# Reviewing mutations in a minibinder against an archaeal nucleotidyltransferase domain

The surface covered by this binder was a patchwork of helices and loops, with exposed aromatic and aliphatic side chains lying between charged ones. It belonged to a nucleotidyltransferase domain-containing protein from Archaea, and the 68-residue minibinder met it with two helices and their connecting loop.

Target sequence: MQKLSIALLKKKLPRYPHLSELEIFVMRIKKEDPEFIMLYGSLARGNYTQFSDIDVLCVFNQEFKTPRERFLKAYRCSDGLVQTKTYSLTEFQKNIENGNSFLLKIIAEGFILLSKIPDKKIKKWIELGKINSHIAYFAPY

Starting binder: NGTMTPAARPKYIPQVRQVLIKFKERVGRIERAFSDGLITPAEAKEFIKRPQRLANRIIKELYEAALQ

Modelled complex:
Amino acid sequence: MQKLSIALLKKKLPRYPHLSELEIFVMRIKKEDPEFIMLYGSLARGNYTQFSDIDVLCVFNQEFKTPRERFLKAYRCSDGLVQTKTYSLTEFQKNIENGNSFLLKIIAEGFILLSKIPDKKIKKWIELGKINSHIAYFAPY
Amino acid sequence: NGTMTPAARPKYIPQVRQVLIKFKERVGRIERAFSDGLITPAEAKEFIKRPQRLANRIIKELYEAALQ
Repeated sequence: MQKLSIALLKKKLPRYPHLSELEIFVMRIKKEDPEFIMLYGSLARGNYTQFSDIDVLCVFNQEFKTPRERFLKAYRCSDGLVQTKTYSLTEFQKNIENGNSFLLKIIAEGFILLSKIPDKKIKKWIELGKINSHIAYFAPY
Repeated sequence: NGTMTPAARPKYIPQVRQVLIKFKERVGRIERAFSDGLITPAEAKEFIKRPQRLANRIIKELYEAALQ
């Protein structure tokens, strides 16, 4: 789990020409008061091309009544290159604590662009999630 | 336009092909969001303009880079 500014991302990803789109996305989404923003996918793994999408995980301190509301919350801030995946804070915590393999993987490999969640708190959720992923392996359903 | 050299064309064409593949993928995601009931027809029409503008901009940049 690594925290990076966009300025440092530009140095880390010198062959990716579209980080200005991420800058614009982050400026727009800050107005929505997010709890957590993380870059993941090929840009975070380092196996990108100049044509790659920008994959961003977004967490908000609100519940989403419908899948439509969840989709639009972050996607409306994108100019088409940034692909969004959105959780409420409650969903984010619960899925990590339950050992969700996608979230555990991207938190380990991704770059945190913004977080209001203390590192100590996220580490506790991850610790429980690792335990629960072993329990889920033996669960009857 | 007659400004692109024969030496530059082999690099330009595969790059444009990749832009168009990505364009189709991005439009496809918007179309799936519409078919899944996540967005309205008006929203889908508006959102599709985003990957269109992006593809056009990148192709223009690739063409200009291919000129000497």

The binder's first helix ran past target Phe51 and Asp53, and its loop covered target Pro67, Arg68 and Phe71. Its second helix crossed target Leu72, Tyr75, Asp79 and Leu81 to reach His18 and Glu21. Every structure and every effect on binding came from a computer model's assessment of the interface, and none was measured. Each variant was made from, and compared with, the best design so far, called the baseline.

## Glu43Gln and Arg50His

In the binder's second helix, Glu43 formed a salt bridge with target Arg68, while Arg50 hydrogen-bonded to the backbone of target Tyr75 and Ser78 and lay against Asp79. With both replaced, the modelled interface deteriorated sharply. Gln43 touched target Leu72 instead of Arg68, and His50 kept only the Asp79 contact. The lost polar interactions probably mattered, although neither mutation could be blamed individually.

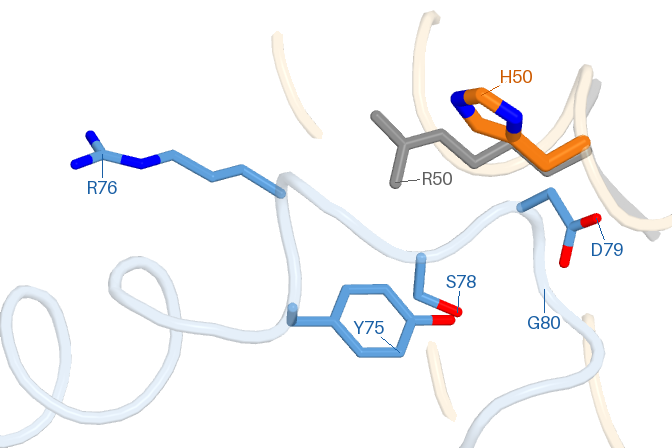
Arg50His beside target Tyr75, Ser78 and Asp79, with the old side chain in gray, the new one in orange and target residues in blue. Each close-up shows one of several predicted models, with close polar atoms joined by dashes; the text counts only contacts that most of the models share.

## Ile30Val

Ile30, in the binder's first helix, only grazed target Tyr75. Shortening it to valine left predicted binding essentially unchanged, and the baseline stayed. Val30 made the same glancing contact, suggesting that the extra carbon had contributed little.

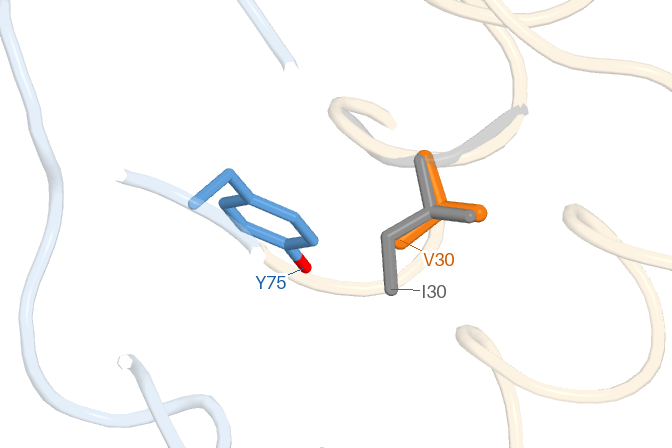
Ile30Val near target Tyr75.

## Glu43Tyr and Phe47Met

Binder Glu43 paired with target Arg68, and Phe47, a turn further along the second helix, rested on target Leu72 and Tyr75. This variant was predicted to bind far more weakly. It could not be placed reliably on the target, so its contacts were unknown. Giving up a charge pair and an aromatic ring together may have been too costly.

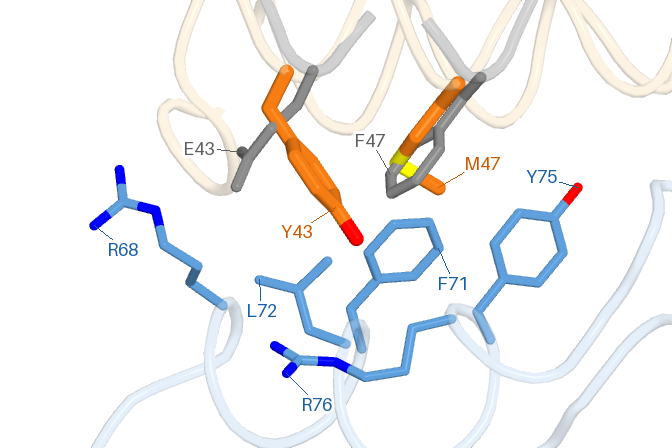
Phe47Met and Glu43Tyr with target Arg68, Phe71, Leu72 and Tyr75.

## Gln18Met

Gln18 was among the binder's first-helix residues surrounding target Phe51. Methionine was expected neither to help nor to hurt, and was not kept. It also lay against the ring, so greater hydrophobicity apparently added little here.

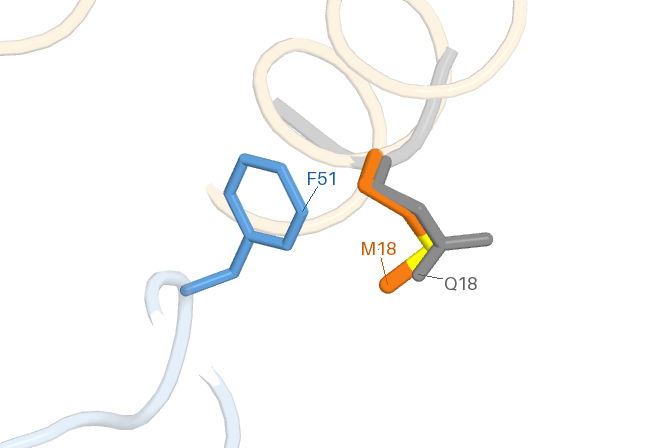
Gln18Met beside target Phe51.

## Leu38Tyr

From the binder's loop, Leu38 nestled against target Pro67, Arg68 and Phe71, with its backbone hydrogen-bonded to Arg68. Tyrosine was predicted to weaken binding greatly. Only the Pro67 contact survived. The longer, rigid ring probably could not fit where the branched leucine had, and may have displaced the loop backbone as well.

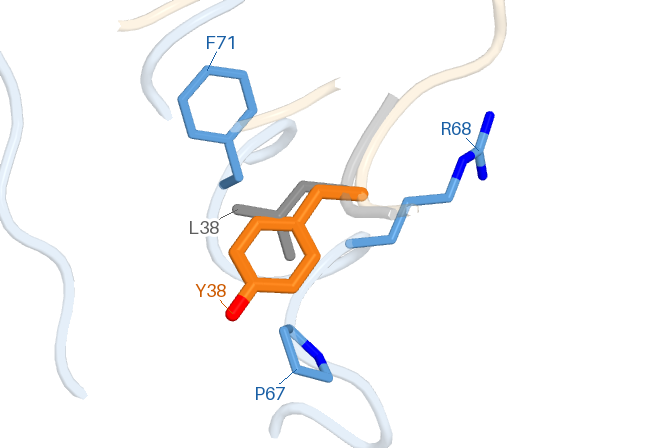
Leu38Tyr with target Pro67, Arg68 and Phe71.

## Val19Trp and Arg57Leu

Val19, in the binder's first helix, touched target Phe51, while Arg57, in the second, made a salt bridge with target Glu21. Together the mutations were expected to hurt binding severely. No dependable arrangement of the complex emerged. Crowding by tryptophan and loss of the charge pair were both plausible causes.

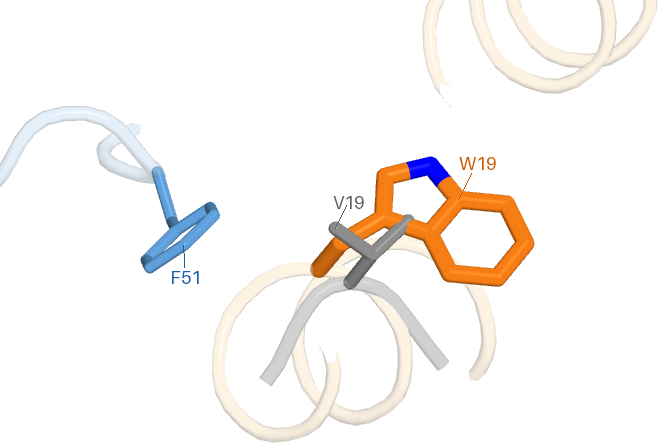
Val19Trp near target Phe51, with the variant laid onto the earlier design's pose.

## Asn1Ser and Arg50Asn

Asn1, at the binder's amino terminus, had no lasting contact with the target, whereas Arg50 reached target Asp79 and the backbone of Tyr75 and Ser78. The modelled interface improved, and this variant became the baseline. Ser1 remained uninvolved, and Asn50 touched Asp79 without the backbone hydrogen bonds. Those bonds thus appeared dispensable, but the contacts did not explain the gain or show which mutation supplied it.

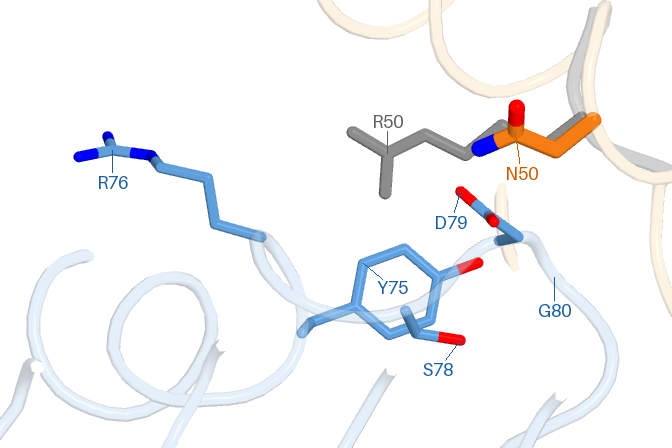
Arg50Asn alongside target Tyr75, Ser78 and Asp79.

## Pro51Val

Binder Pro51 sat within the second helix and made no consistent contact with the target. Valine was predicted to strengthen binding, and it joined Ser1 and Asn50 in the baseline. Val51 lightly brushed target Asp79 and Gly80. Proline lacks the backbone amide hydrogen needed for regular helical bonding, so the benefit may have come more from a better-formed helix than from these faint contacts.

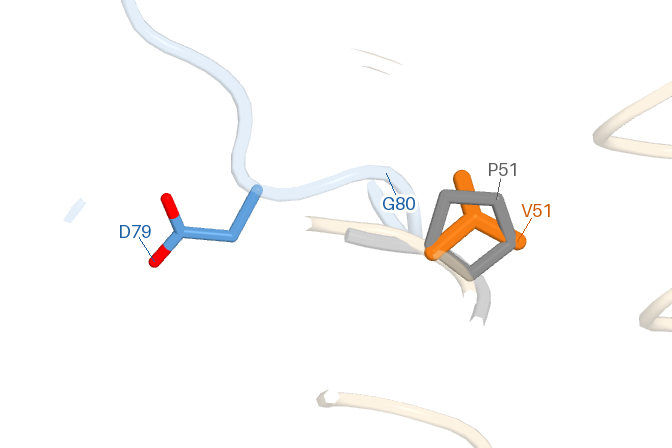
Pro51Val next to target Asp79 and Gly80.

## Gln18Val and Thr40Asn

Binder Gln18 lay against target Phe51, and Thr40, in the binder's loop, just reached target Arg68. Predicted binding hardly moved, and neither mutation was carried forward. Val18 and Asn40 preserved those contacts, which probably accounted for the tolerance. Binder Leu62 also met Phe51, with no evident net benefit.

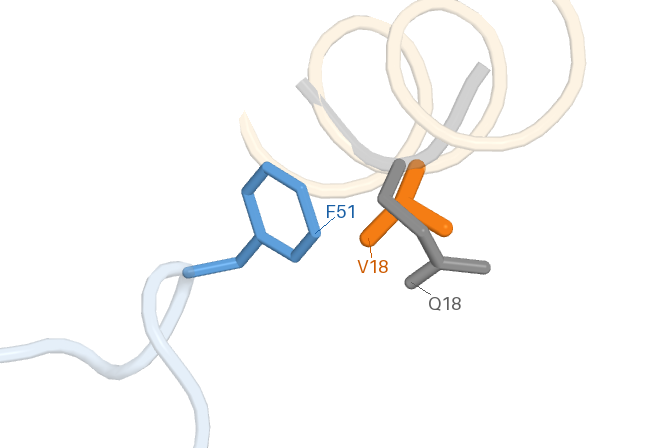
Gln18Val beside target Phe51.

## Asn50Arg

Binder Asn50, which touched target Asp79, was returned to arginine, now with Ser1 and Val51 present. The modelled interface was about as good as before, so Asn50 stayed. Arg50 kept the Asp79 contact and hydrogen-bonded to the backbone of target Arg76 and Ser78, while binder Leu54 gained contact with target Gly80. Such surface bonds may barely repay the cost of ordering a long side chain and stripping away its water. The result also cautioned against crediting the earlier gain to Asn50 alone.

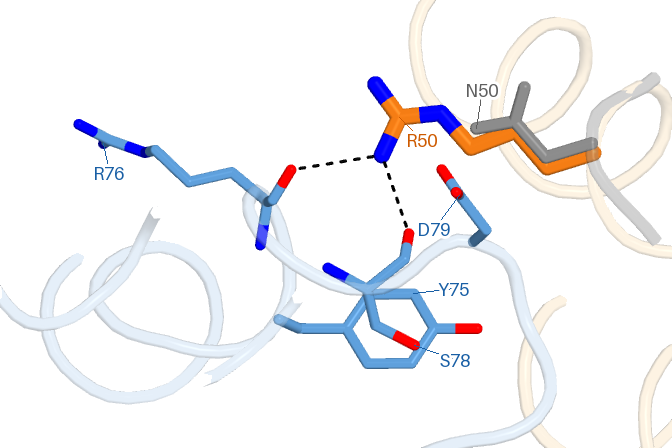
Asn50Arg with target Tyr75, Arg76, Ser78 and Asp79.

## Gln15Glu

Gln15, in the binder's first helix, leaned on target Phe51. Glutamate had no appreciable effect on predicted binding and was not adopted. The similarly shaped side chain held the same contact, and its charge could presumably remain in water.

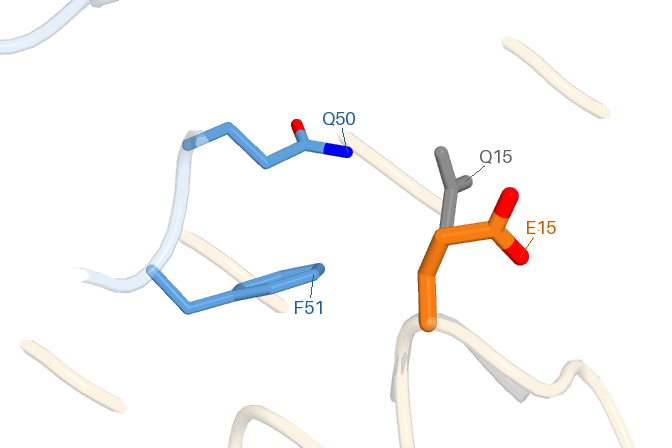
Gln15Glu near target Gln50 and Phe51.

## Gln18Met and Glu25Gln

Along the binder's first helix, Gln18 contacted target Phe51, while Glu25 had no regular partner on the target. The pair was predicted to be neutral, leaving the baseline in place. Met18 stayed on the ring and Gln25 remained free of the target. Binder Arg29 lost its hydrogen bond to target Gln83, which suggested that this bond was not critical.

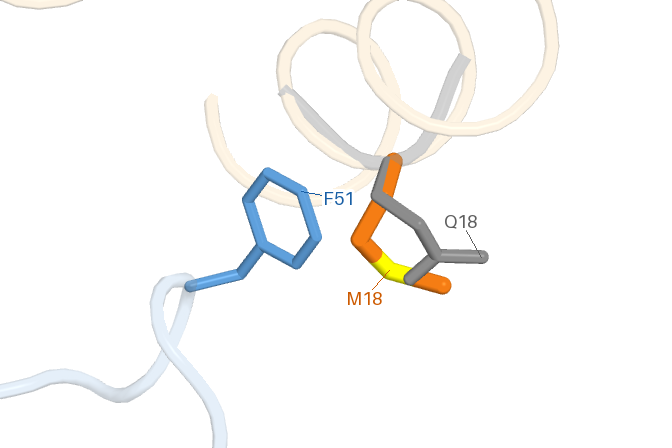
Gln18Met next to target Phe51.

## Val19Tyr

Binder Val19 presented a small, branched side chain to target Phe51. Tyrosine in its place was predicted to diminish binding. Tyr19 still met the ring, and binder Ile58 and Leu62 now did too. The larger residue may have forced a less favorable arrangement around Phe51 despite the added contacts.

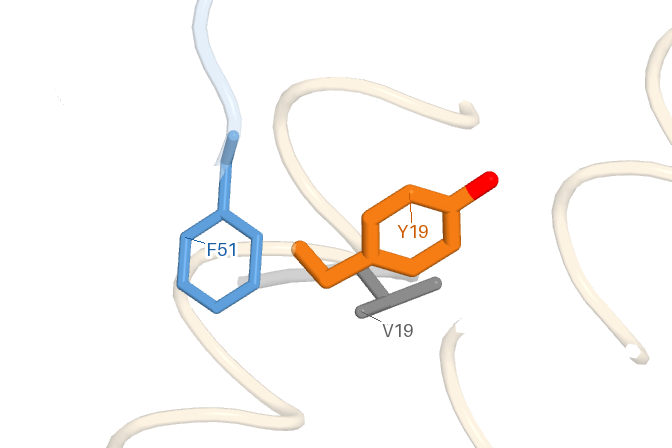
Val19Tyr beside target Phe51.

## Glu43Trp and Leu54Thr

On the binder's second helix, Glu43 supplied the salt bridge to target Arg68, and Leu54 rested against target Leu81. The modelled interface deteriorated greatly. Trp43 lay on target Leu72 and Arg76, while Thr54 kept the Leu81 contact and hydrogen-bonded to the backbone of target Asp79. Binder Phe47 and Ile58 gained contacts with target Arg76 and Leu81, respectively.

Binder Leu38, however, lost its hold on target Arg68 and Phe71, including its backbone hydrogen bond. Removing the salt bridge may have loosened the neighboring loop, though a cost from the polar Thr54 could not be excluded.

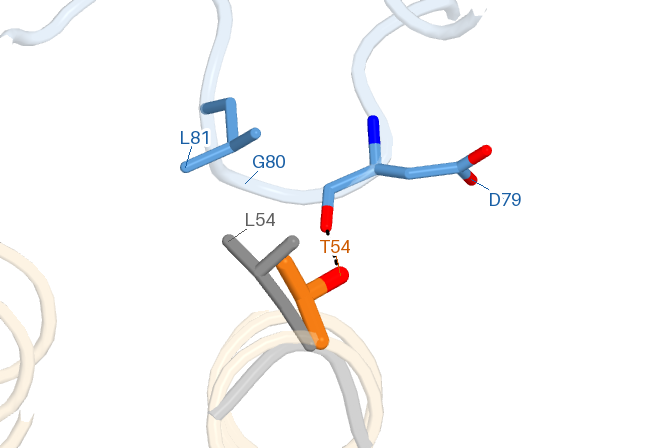
Leu54Thr with target Asp79, Gly80 and Leu81.

## Lys22Val and Thr40Trp

Lys22, in the binder's first helix, lay along target Phe51, and loop residue Thr40 skimmed target Arg68. The variant was predicted to bind much more weakly. Val22 scarcely reached Phe51, and binder Gln15 lost contact with it. Trp40 settled against Arg68, which binder Leu38 no longer lay against.

Binder Arg26 gained a hydrogen bond to the backbone of target Ser52, and binder Phe47 reached target Asp79 and Gly80, but these did not compensate. Either uncovering Phe51 or crowding the loop could have caused the decline.

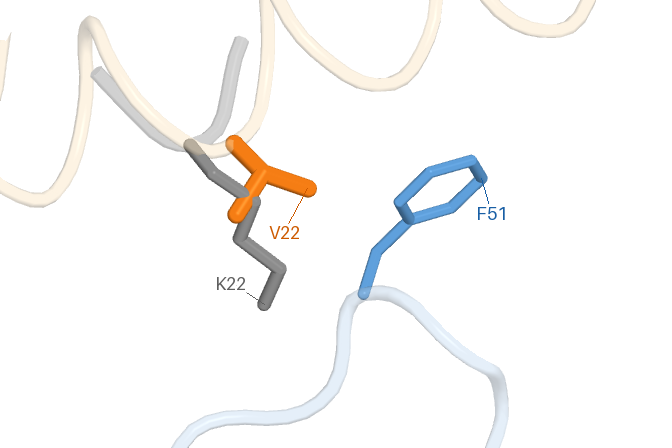
Lys22Val near target Phe51.

## Gln18Met on the updated baseline

Binder Gln18, still against target Phe51, was changed to methionine alone, this time alongside Ser1, Asn50 and Val51. Predicted binding remained level, and glutamine was retained. Met18 made the same contact, consistent with a permissive position at the edge of the patch.

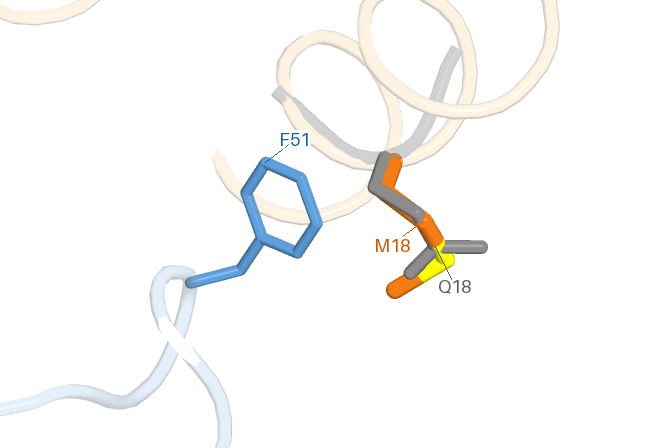
Gln18Met with target Phe51.

## The resulting design and the target's preferences

The best design carried Asn1Ser, Arg50Asn and Pro51Val. Its interface was modelled with confidence, and it was predicted to bind far more tightly than the starting binder.

Final binder: SGTMTPAARPKYIPQVRQVLIKFKERVGRIERAFSDGLITPAEAKEFIKNVQRLANRIIKELYEAALQ

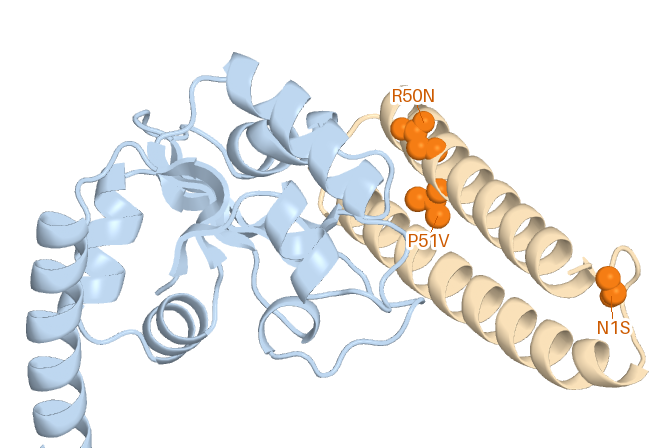
The whole final complex, with the target in pale blue, the binder in pale orange and side chains that differ from the start as orange spheres.

The predictions favored a close hydrophobic fit over target Pro67, Phe71, Leu72 and Tyr75, supplied by binder Ala33, Leu38, Ile39 and Phe47. Leucine at position 38 had the clearest individual support. An acidic residue at binder position 43, facing target Arg68, also appeared valuable: every variant lacking it fared much worse, although each carried a second mutation.

Around target Phe51, the predictions favored a small side chain at binder position 19 and possibly a long one at 22, while positions 15 and 18 tolerated the substitutions tried. Binder Arg26 and Arg29 paired with target Asp53, and binder Arg57 with target Glu21. Binder Leu54 and Ile58 covered target Leu81 and His18, but neither these residues nor those arginines were tested singly. In the second helix, valine was preferred to proline at position 51, and position 50 then accepted asparagine or arginine.

The predictions argued against bulky aromatics at binder positions 19 and 38, and against changes that drew Leu38 away from target Arg68, even when they added contacts elsewhere.